Engineer: This site on the molecular chaperone TorD from Parasutterella mixes greasy helical surface with polar and charged groups. How does a binder cover the grease without stranding those groups away from water? We start from an 82-residue minibinder.

Target: MVSIKQSEVALNHSSEQCSELFFKTLGLLFLNGPSEENVQLLTLGLENCRQCGLISQAEYEELSEQLDLQALGRDYGSLFCLGSSSLSLYESVWLTGLAMQEPRDELRKILRACSLKPNTNSNEPEDHLGFIYYCVGMLLEKRRGADGDLRESEDMSPLKETVSHLKWTRLLAGAISDRHAGNFYSNIVSIANRLANETINKND

Starting binder: MTIEELEAKLNLIEFMILLERFSFQLEINLGPVDDDDDDPDAYERLKERTERRIFALQKEYEELEEELERAEEEEEEEEEEE

Here is the predicted structure of the unmutated complex.
């Protein structure tokens, strides 16, 4: 029987770096859909998060059981891509009460803060969940810094703003669960929401 | 480092290398950061940065592989000693 704490003692990378890598992986997943490459990244990323203590052993086991490319592909298609009842991955569609403030404009500024240009050659608007996740990862990387500084100035505005653009995902996770109880995408979106909020929590 | 710690670090570096490659594909589809001055070399700079990051990770991977081999040899020598 292997102790769940043995891996945590053996690891030398920070939980913040684990979060960075995880959010970039989720960004790629939602922007590109599941693929052999994304399943490989998810496998490594979930194990990394378990070793860092970001997810529990139970969460790791449930998510790992769900890493089947065919199932992930069918669910991605049926939940997000096909039919009039598909669920939107765009924040603006979920935020009918924010019509006066366009999330795409805010996310364009965030992309530039990440050294990324708004994509004029793509049909994916900047408020797509995958871009928001990827930006969290990029901003965590910038906070980690080139010199290894874990924190920069007190101004955490770009990261906090980007995380604020994930609030609607609680509704998304609920809607997924209503259609497919215990589904991978509901589980992963819920965990991502928790982890994103932890990155801006000052109790640390 | 113990053998377990070395193996965990090697797995992490493998993850980081794969992630760098797939992240590069996303970033070129978004376009390089060049709208402030129309920098014609922005794509090439992104490519070179990615290649440097991967090269550094590959070098670290190779160094840790050598360290793992030495640790495994030391464990074998201890098993042969009484």
């Amino acid at each position: 029987m292997v102790s769940i704490k043995q891996s945590e003692v053996a690891l030398n990378h920070s939980s913040e770096q684990c979060s960075e890598l995880f959010f970039k992986t989720l960004g790629l997943l939602f922007l590109n859909g599941p693929s052999e490459e994304n399943v490989q990244l998810l496998t490594l990323g979930l194990e990394n998060c378990r070793q860092c203590g970001l997810i529990s052993q139970a969460e790791y086991e449930e998510l790992s059981e769900q890493l089947d490319l065919q199932a992930l592909g069918r669910d991605y298609g049926s939940l997000f891509c096909l039919g009039s009842s598909s669920l939107s991955l765009y924040e603006s569609v979920w935020l009918t009460g924010l019509a006066m403030q366009e999330p795409r404009d805010e996310l364009r500024k965030i992309l530039r803060a990440c050294s990324l240009k708004p994509n004029t050659n793509s049909n994916e608007p900047e408020d797509h969940l995958g871009f928001i996740y990827y930006c969290v990862g990029m901003l965590l990387e910038k906070r980690r810094g080139a010199d290894g500084d874990l924190r920069e100035s007190e101004d955490m505005s770009p990261l906090k703003e980007t995380v604020s653009h994930l609030k609607w995902t609680r509704l998304l996770a609920g809607a997924i669960s209503d259609r497919h109880a215990g589904n991978f995408y509901s589980n992963i979106v819920s965990i991502a929401n928790r982890l994103a909020n932890e990155t801006i929590n000052k109790n640390d | 480092m113990t053998i377990e710690e070395l193996e965990a670090k090697l797995n992490l570096i493998e993850f980081m290398i794969l992630l760098e490659r797939f992240s590069f594909q996303l970033e070129i589809n978004l376009g390089p950061v060049d709208d402030d001055d129309d920098d014609p070399d922005a794509y090439e700079r992104l490519k070179e940065r990615t290649e440097r990051r991967i090269f550094a990770l590959q070098k670290e991977y190779e160094e840790l592989e050598e360290e793992l081999e030495r640790a495994e040899e030391e464990e074998e020598e201890e098993e042969e000693e009484e």

Analyst: Every structure and binding outcome here is computed rather than measured. The binder's first helix lies across target L21, L28, L41 and Y134, and the following loop reaches target L116. Each variant is built on the incumbent, the best design so far, and compared with it.

Engineer: Is the F15Y variant predicted to be the better binder?

Analyst: Yes, predicted better, and it becomes the incumbent. This first-helix ring still nestles among target L21, L41, L44, G45 and N48, while its new hydroxyl hydrogen-bonds to target T25 and the L21 backbone. Tyrosine probably satisfies polar groups within an otherwise greasy pocket. Binder D37 also gains a salt bridge to target K117.

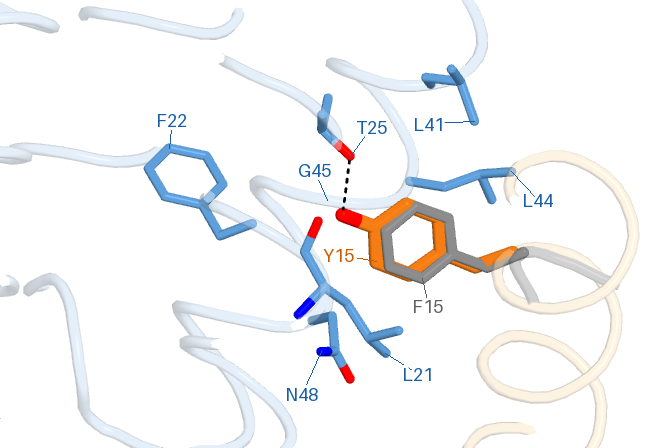
F15Y, with the old side chain gray, the new one orange, and target residues including L21, T25 and L41 blue. In every panel, a dashed line is a polar contact in that particular model; the description keeps to bonds found in a majority of the models.

Engineer: Does D37N undermine what the incumbent does well?

Analyst: No, it is predicted to keep pace, and a tie leaves the incumbent in place. Neutralizing this loop residue removes its packing and salt bridge with target K117, suggesting that the pairing adds little.

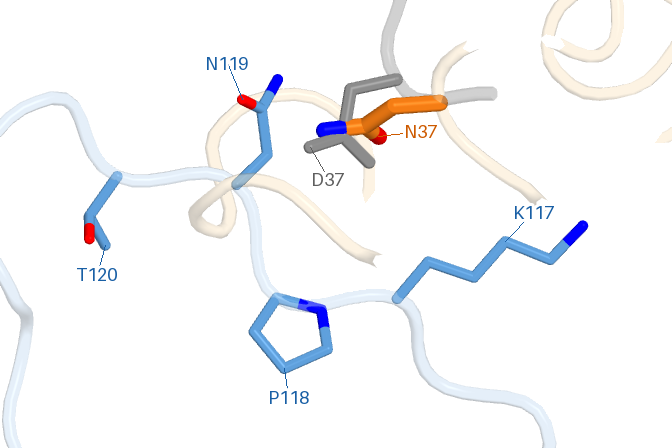
D37N beside target K117, P118, N119 and T120.

Engineer: What does Y15F+L19V+P32E do to predicted affinity?

Analyst: Nothing meaningful. Position 15 loses its hydrogen bonds, the shorter V19 no longer reaches target L41, and E32 only grazes the target loop. Binder N11 gains hydrogen bonds to target E47 and N48, which may compensate.

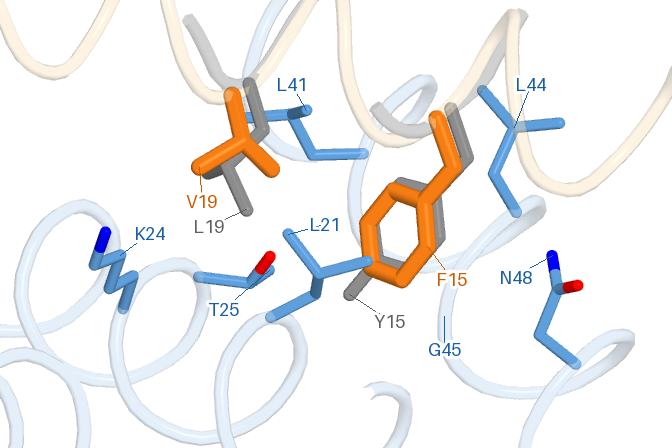
Y15F+L19V near target L21, K24, T25 and L41.

Engineer: Is M1L+Y15F+F22Y predicted to bind better?

Analyst: No, predicted worse. Binder L1 only brushes the target, and Y22 keeps the old ring's contacts with target E37 and L41. Losing the hydrogen bonds at 15 is a plausible cause, though the swaps are not separated.

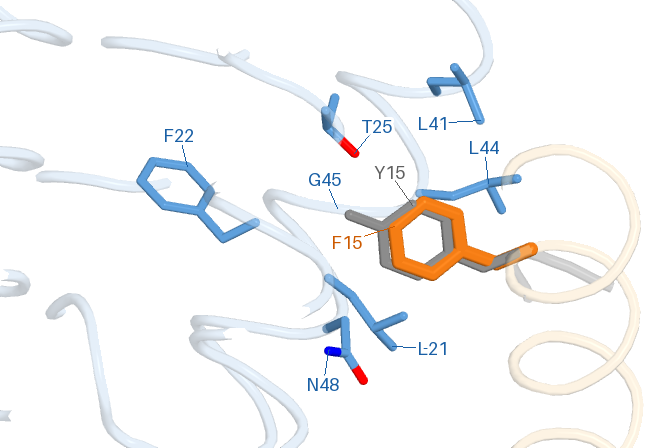
Y15F among target L21, T25, L44 and N48.

Engineer: Does E5D+K9L+L26H undermine the incumbent?

Analyst: No, it keeps pace in the prediction. Positions 5 and 9 make little or no contact. Late in the first helix, histidine gives up leucine's packing against target L31 and Y134 but hydrogen-bonds to target N32. The binder shifts, perhaps trading one set of contacts for a comparable one.

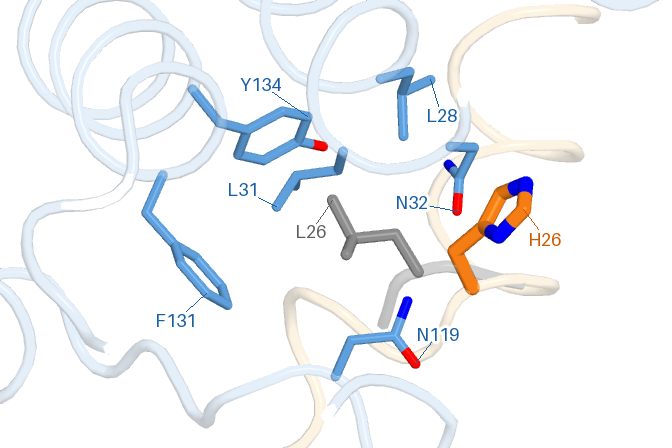
L26H with target L28, L31, N32 and Y134.

Engineer: What does Y15F+D36G+R53S do to modelled affinity?

Analyst: It lowers it sharply. The pocket hydrogen bonds disappear, as does the salt bridge from second-helix R53 to target E141, and the binder moves. Loop position 36 has no lasting contact either way. The polar losses may add up, despite relief from binder R53 sitting near the like-charged target K24.

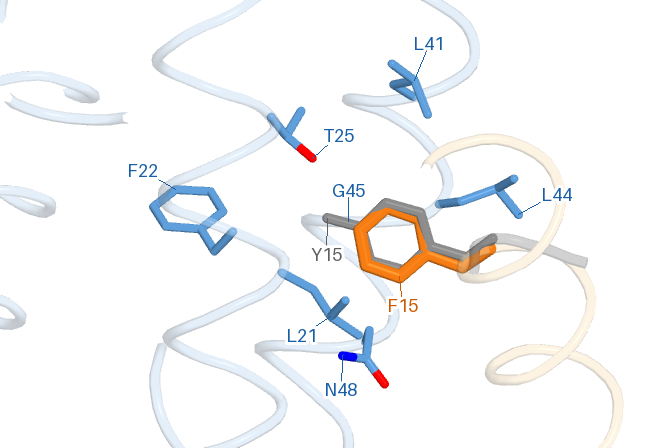
Y15F surrounded by target L21, T25, L41 and L44.

Engineer: Is V33A predicted to be an improvement?

Analyst: No, predicted comparable. Alanine preserves this loop position's packing against target S115 and L116 and its backbone hydrogen bond to S115, so valine's extra bulk seems unnecessary.

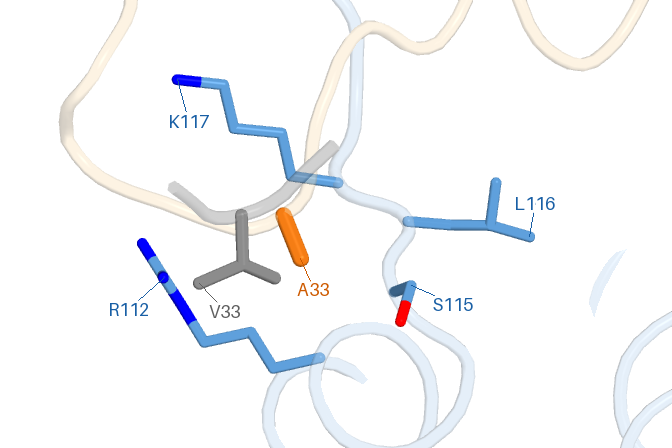
V33A next to target S115, L116 and K117.

Engineer: Does D35E weaken the incumbent's predicted hold?

Analyst: No, it stays level. Neither acid makes lasting target contact from this loop position. Binder D37 loses its salt bridge, again without evident cost.

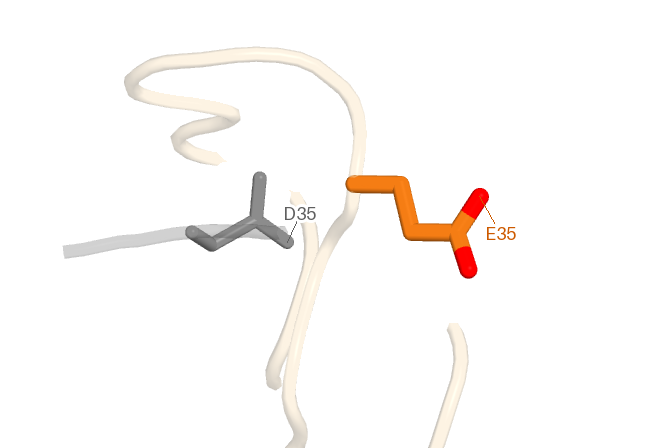
D35E, with the old binder laid onto the new pose and no target residue close enough to draw.

Engineer: What does E5Y+K9T+F22N do to expected affinity?

Analyst: It holds steady. Binder Y5 picks up target L11, which T9 grazes. N22 keeps target L41 but loses E37, while the binder shifts and its L18 also reaches target L41. An aromatic ring at 22 looks dispensable in this combination.

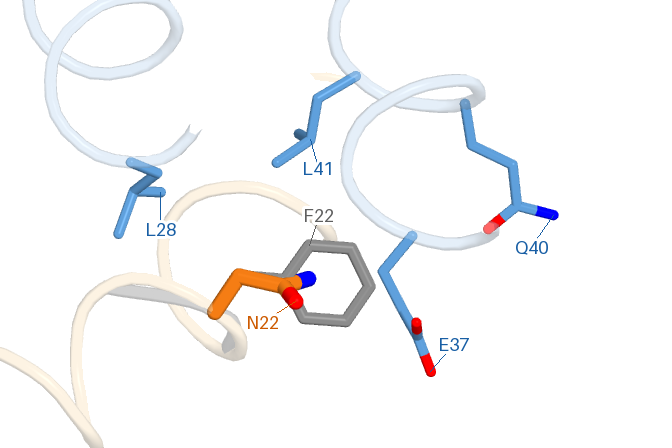
F22N facing target L28, E37, Q40 and L41.

Engineer: Is E5T+F22V+S23V predicted to be the better binder?

Analyst: No, predicted comparable. T5 makes no lasting contact, V22 retains target E37 and L41 and adds L28, and V23 rests against target Y134 as serine does. This stretch of helix seems to tolerate small hydrophobic side chains.

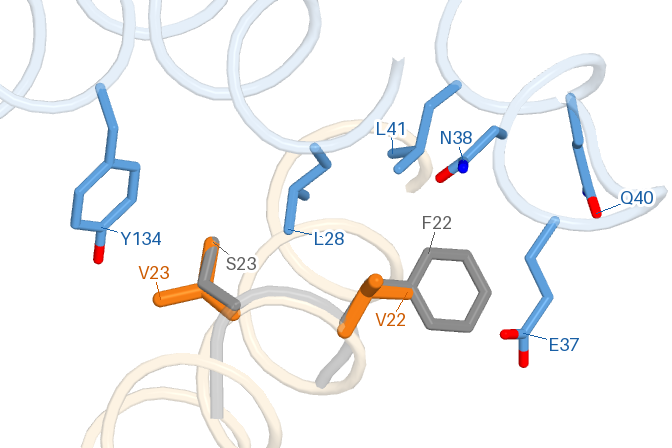
F22V+S23V with target L28, E37, L41 and Y134.

Engineer: Does L12V undermine the incumbent?

Analyst: No, it is predicted to keep pace. This first-helix residue exchanges packing against target H13 for a glancing touch on target N48, suggesting a peripheral role.

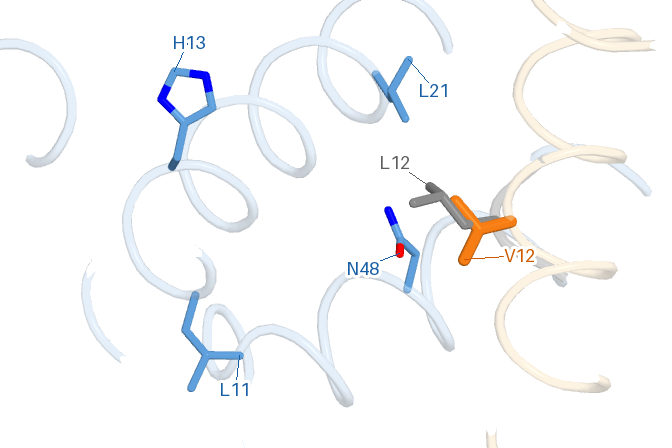
L12V near target H13, L21 and N48.

Engineer: What does K9L+Y15F+L18A do to computed affinity?

Analyst: It lowers it greatly. Position 9 stays off the interface, position 15 loses its hydrogen bonds, and alanine at 18 gives up leucine's packing against target Q40. Weakening neighbouring turns of the helix together may explain the size of the drop.

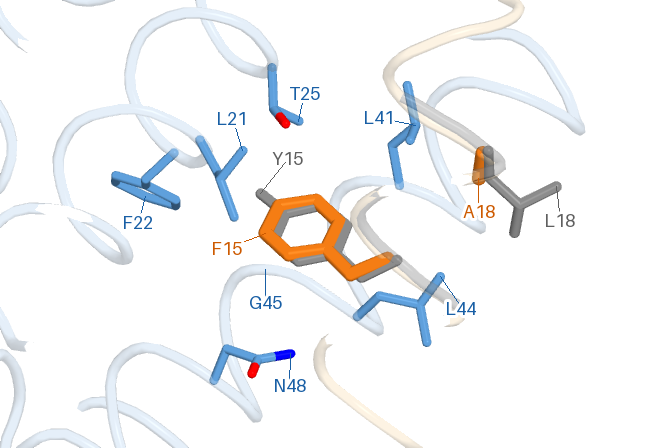
Y15F+L18A beside target L21, T25, L41 and L44.

Engineer: Is P32Q predicted to bind better?

Analyst: No, about the same. Proline and glutamine both merely skim the target loop around K117, so there seems little to gain or lose.

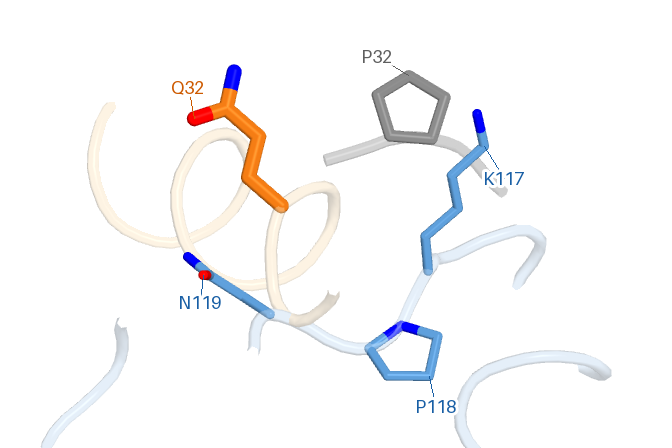
P32Q near target K117, P118 and N119, with the old binder laid onto the new pose.

Engineer: Does F22Y+N29P+G31L undermine what the incumbent does well?

Analyst: No, it is predicted to build on it, and these swaps join F15Y in the new incumbent. Y22 adds packing against target L28. Where binder N29 only brushes target N119, P29 hydrogen-bonds to it through the backbone and rests against target N121 and S122. Position 31 switches its backbone hydrogen bond from target K117 to N119, and binder L30 and D34 gain contacts along target P118 to T120.

Proline restricts the backbone and replacing glycine reduces flexibility, so the binder loop may be settling into a shape that matches the target's. No swap can take the credit alone.

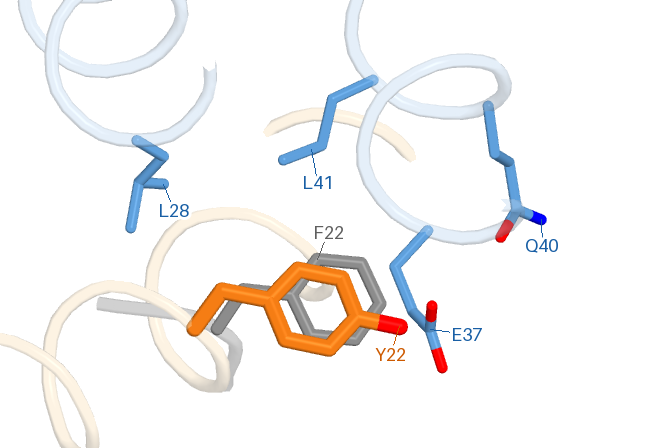
F22Y against target L28, E37, Q40 and L41.

Engineer: What does Y15F alone do to this incumbent's predicted affinity?

Analyst: It lowers it sharply. The ring keeps its packing partners but cannot hydrogen-bond to target T25 or the L21 backbone. The binder shifts, its Y22 leaving target L28 and its L26 leaving target L31. This isolates the hydroxyl, which probably helps hold the helix in register.

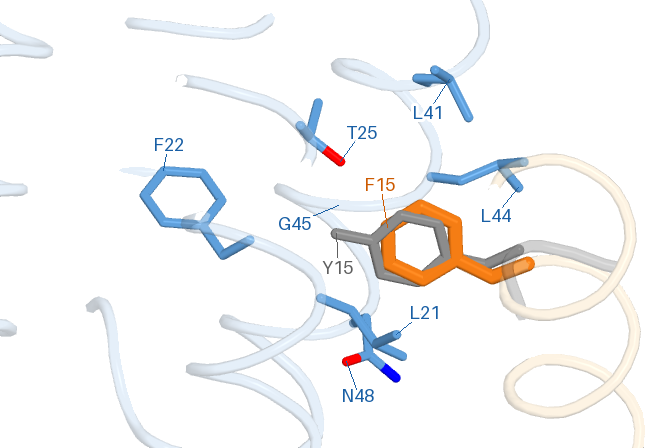
Y15F with target L21, T25, G45 and N48.

Engineer: Is Y15F+L26H+E62A predicted to be the better binder?

Analyst: No, predicted far worse. The pocket hydrogen bonds go, and H26 only grazes target N32 where leucine packs against target L28, L31 and Y134. The binder moves, and its E27 lets go of target Y134. Second-helix position 62 has no lasting contact. Since Y15F alone causes a large drop, histidine's share is unclear.

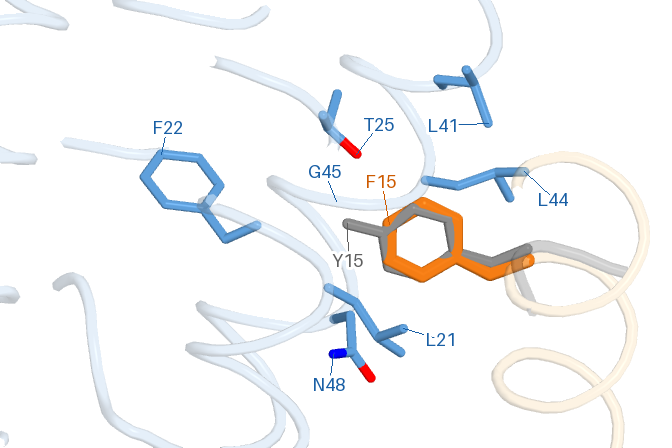
Y15F amid target L21, T25, L41 and G45.

Engineer: Which design comes out best overall?

Analyst: The one carrying F15Y+F22Y+N29P+G31L. It is predicted to be far better than the start, with a confidently modelled interface.

Final binder: MTIEELEAKLNLIEYMILLERYSFQLEIPLLPVDDDDDDPDAYERLKERTERRIFALQKEYEELEEELERAEEEEEEEEEEE

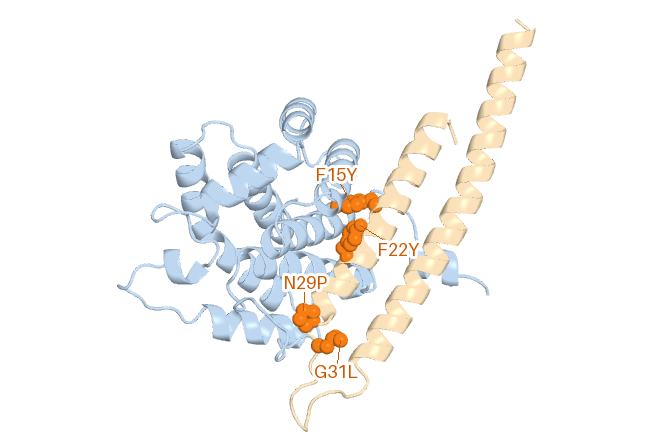
The whole final complex, with the target pale blue, the binder pale orange and the side chains changed from the start as orange spheres.

Engineer: So what does this target want from a binder?

Analyst: Above all, the predictions favor tyrosine at binder position 15, with its ring among the target's leucines and its hydroxyl reaching target T25 and the L21 backbone. Hydrophobic M16, L18, L19 and L26 continue that binder face, while S23 and E27 hydrogen-bond to target Y134 and binder R53 pairs with target E141, though none of these is tested alone. The predictions also favor P29 and L31, introduced together with Y22, in a loop whose backbone bonds to target N119.

Position 22 tolerates several kinds of side chain in the combinations seen, and single swaps at 12, 32, 33, 35 and 37 change little before the loop is remodelled. Be wary of shrinking L18 or removing R53, since each accompanies a large predicted loss alongside Y15F. The clearest thing to avoid is dropping the hydroxyl at 15: just one variant that does so keeps pace, and it gains hydrogen bonds elsewhere.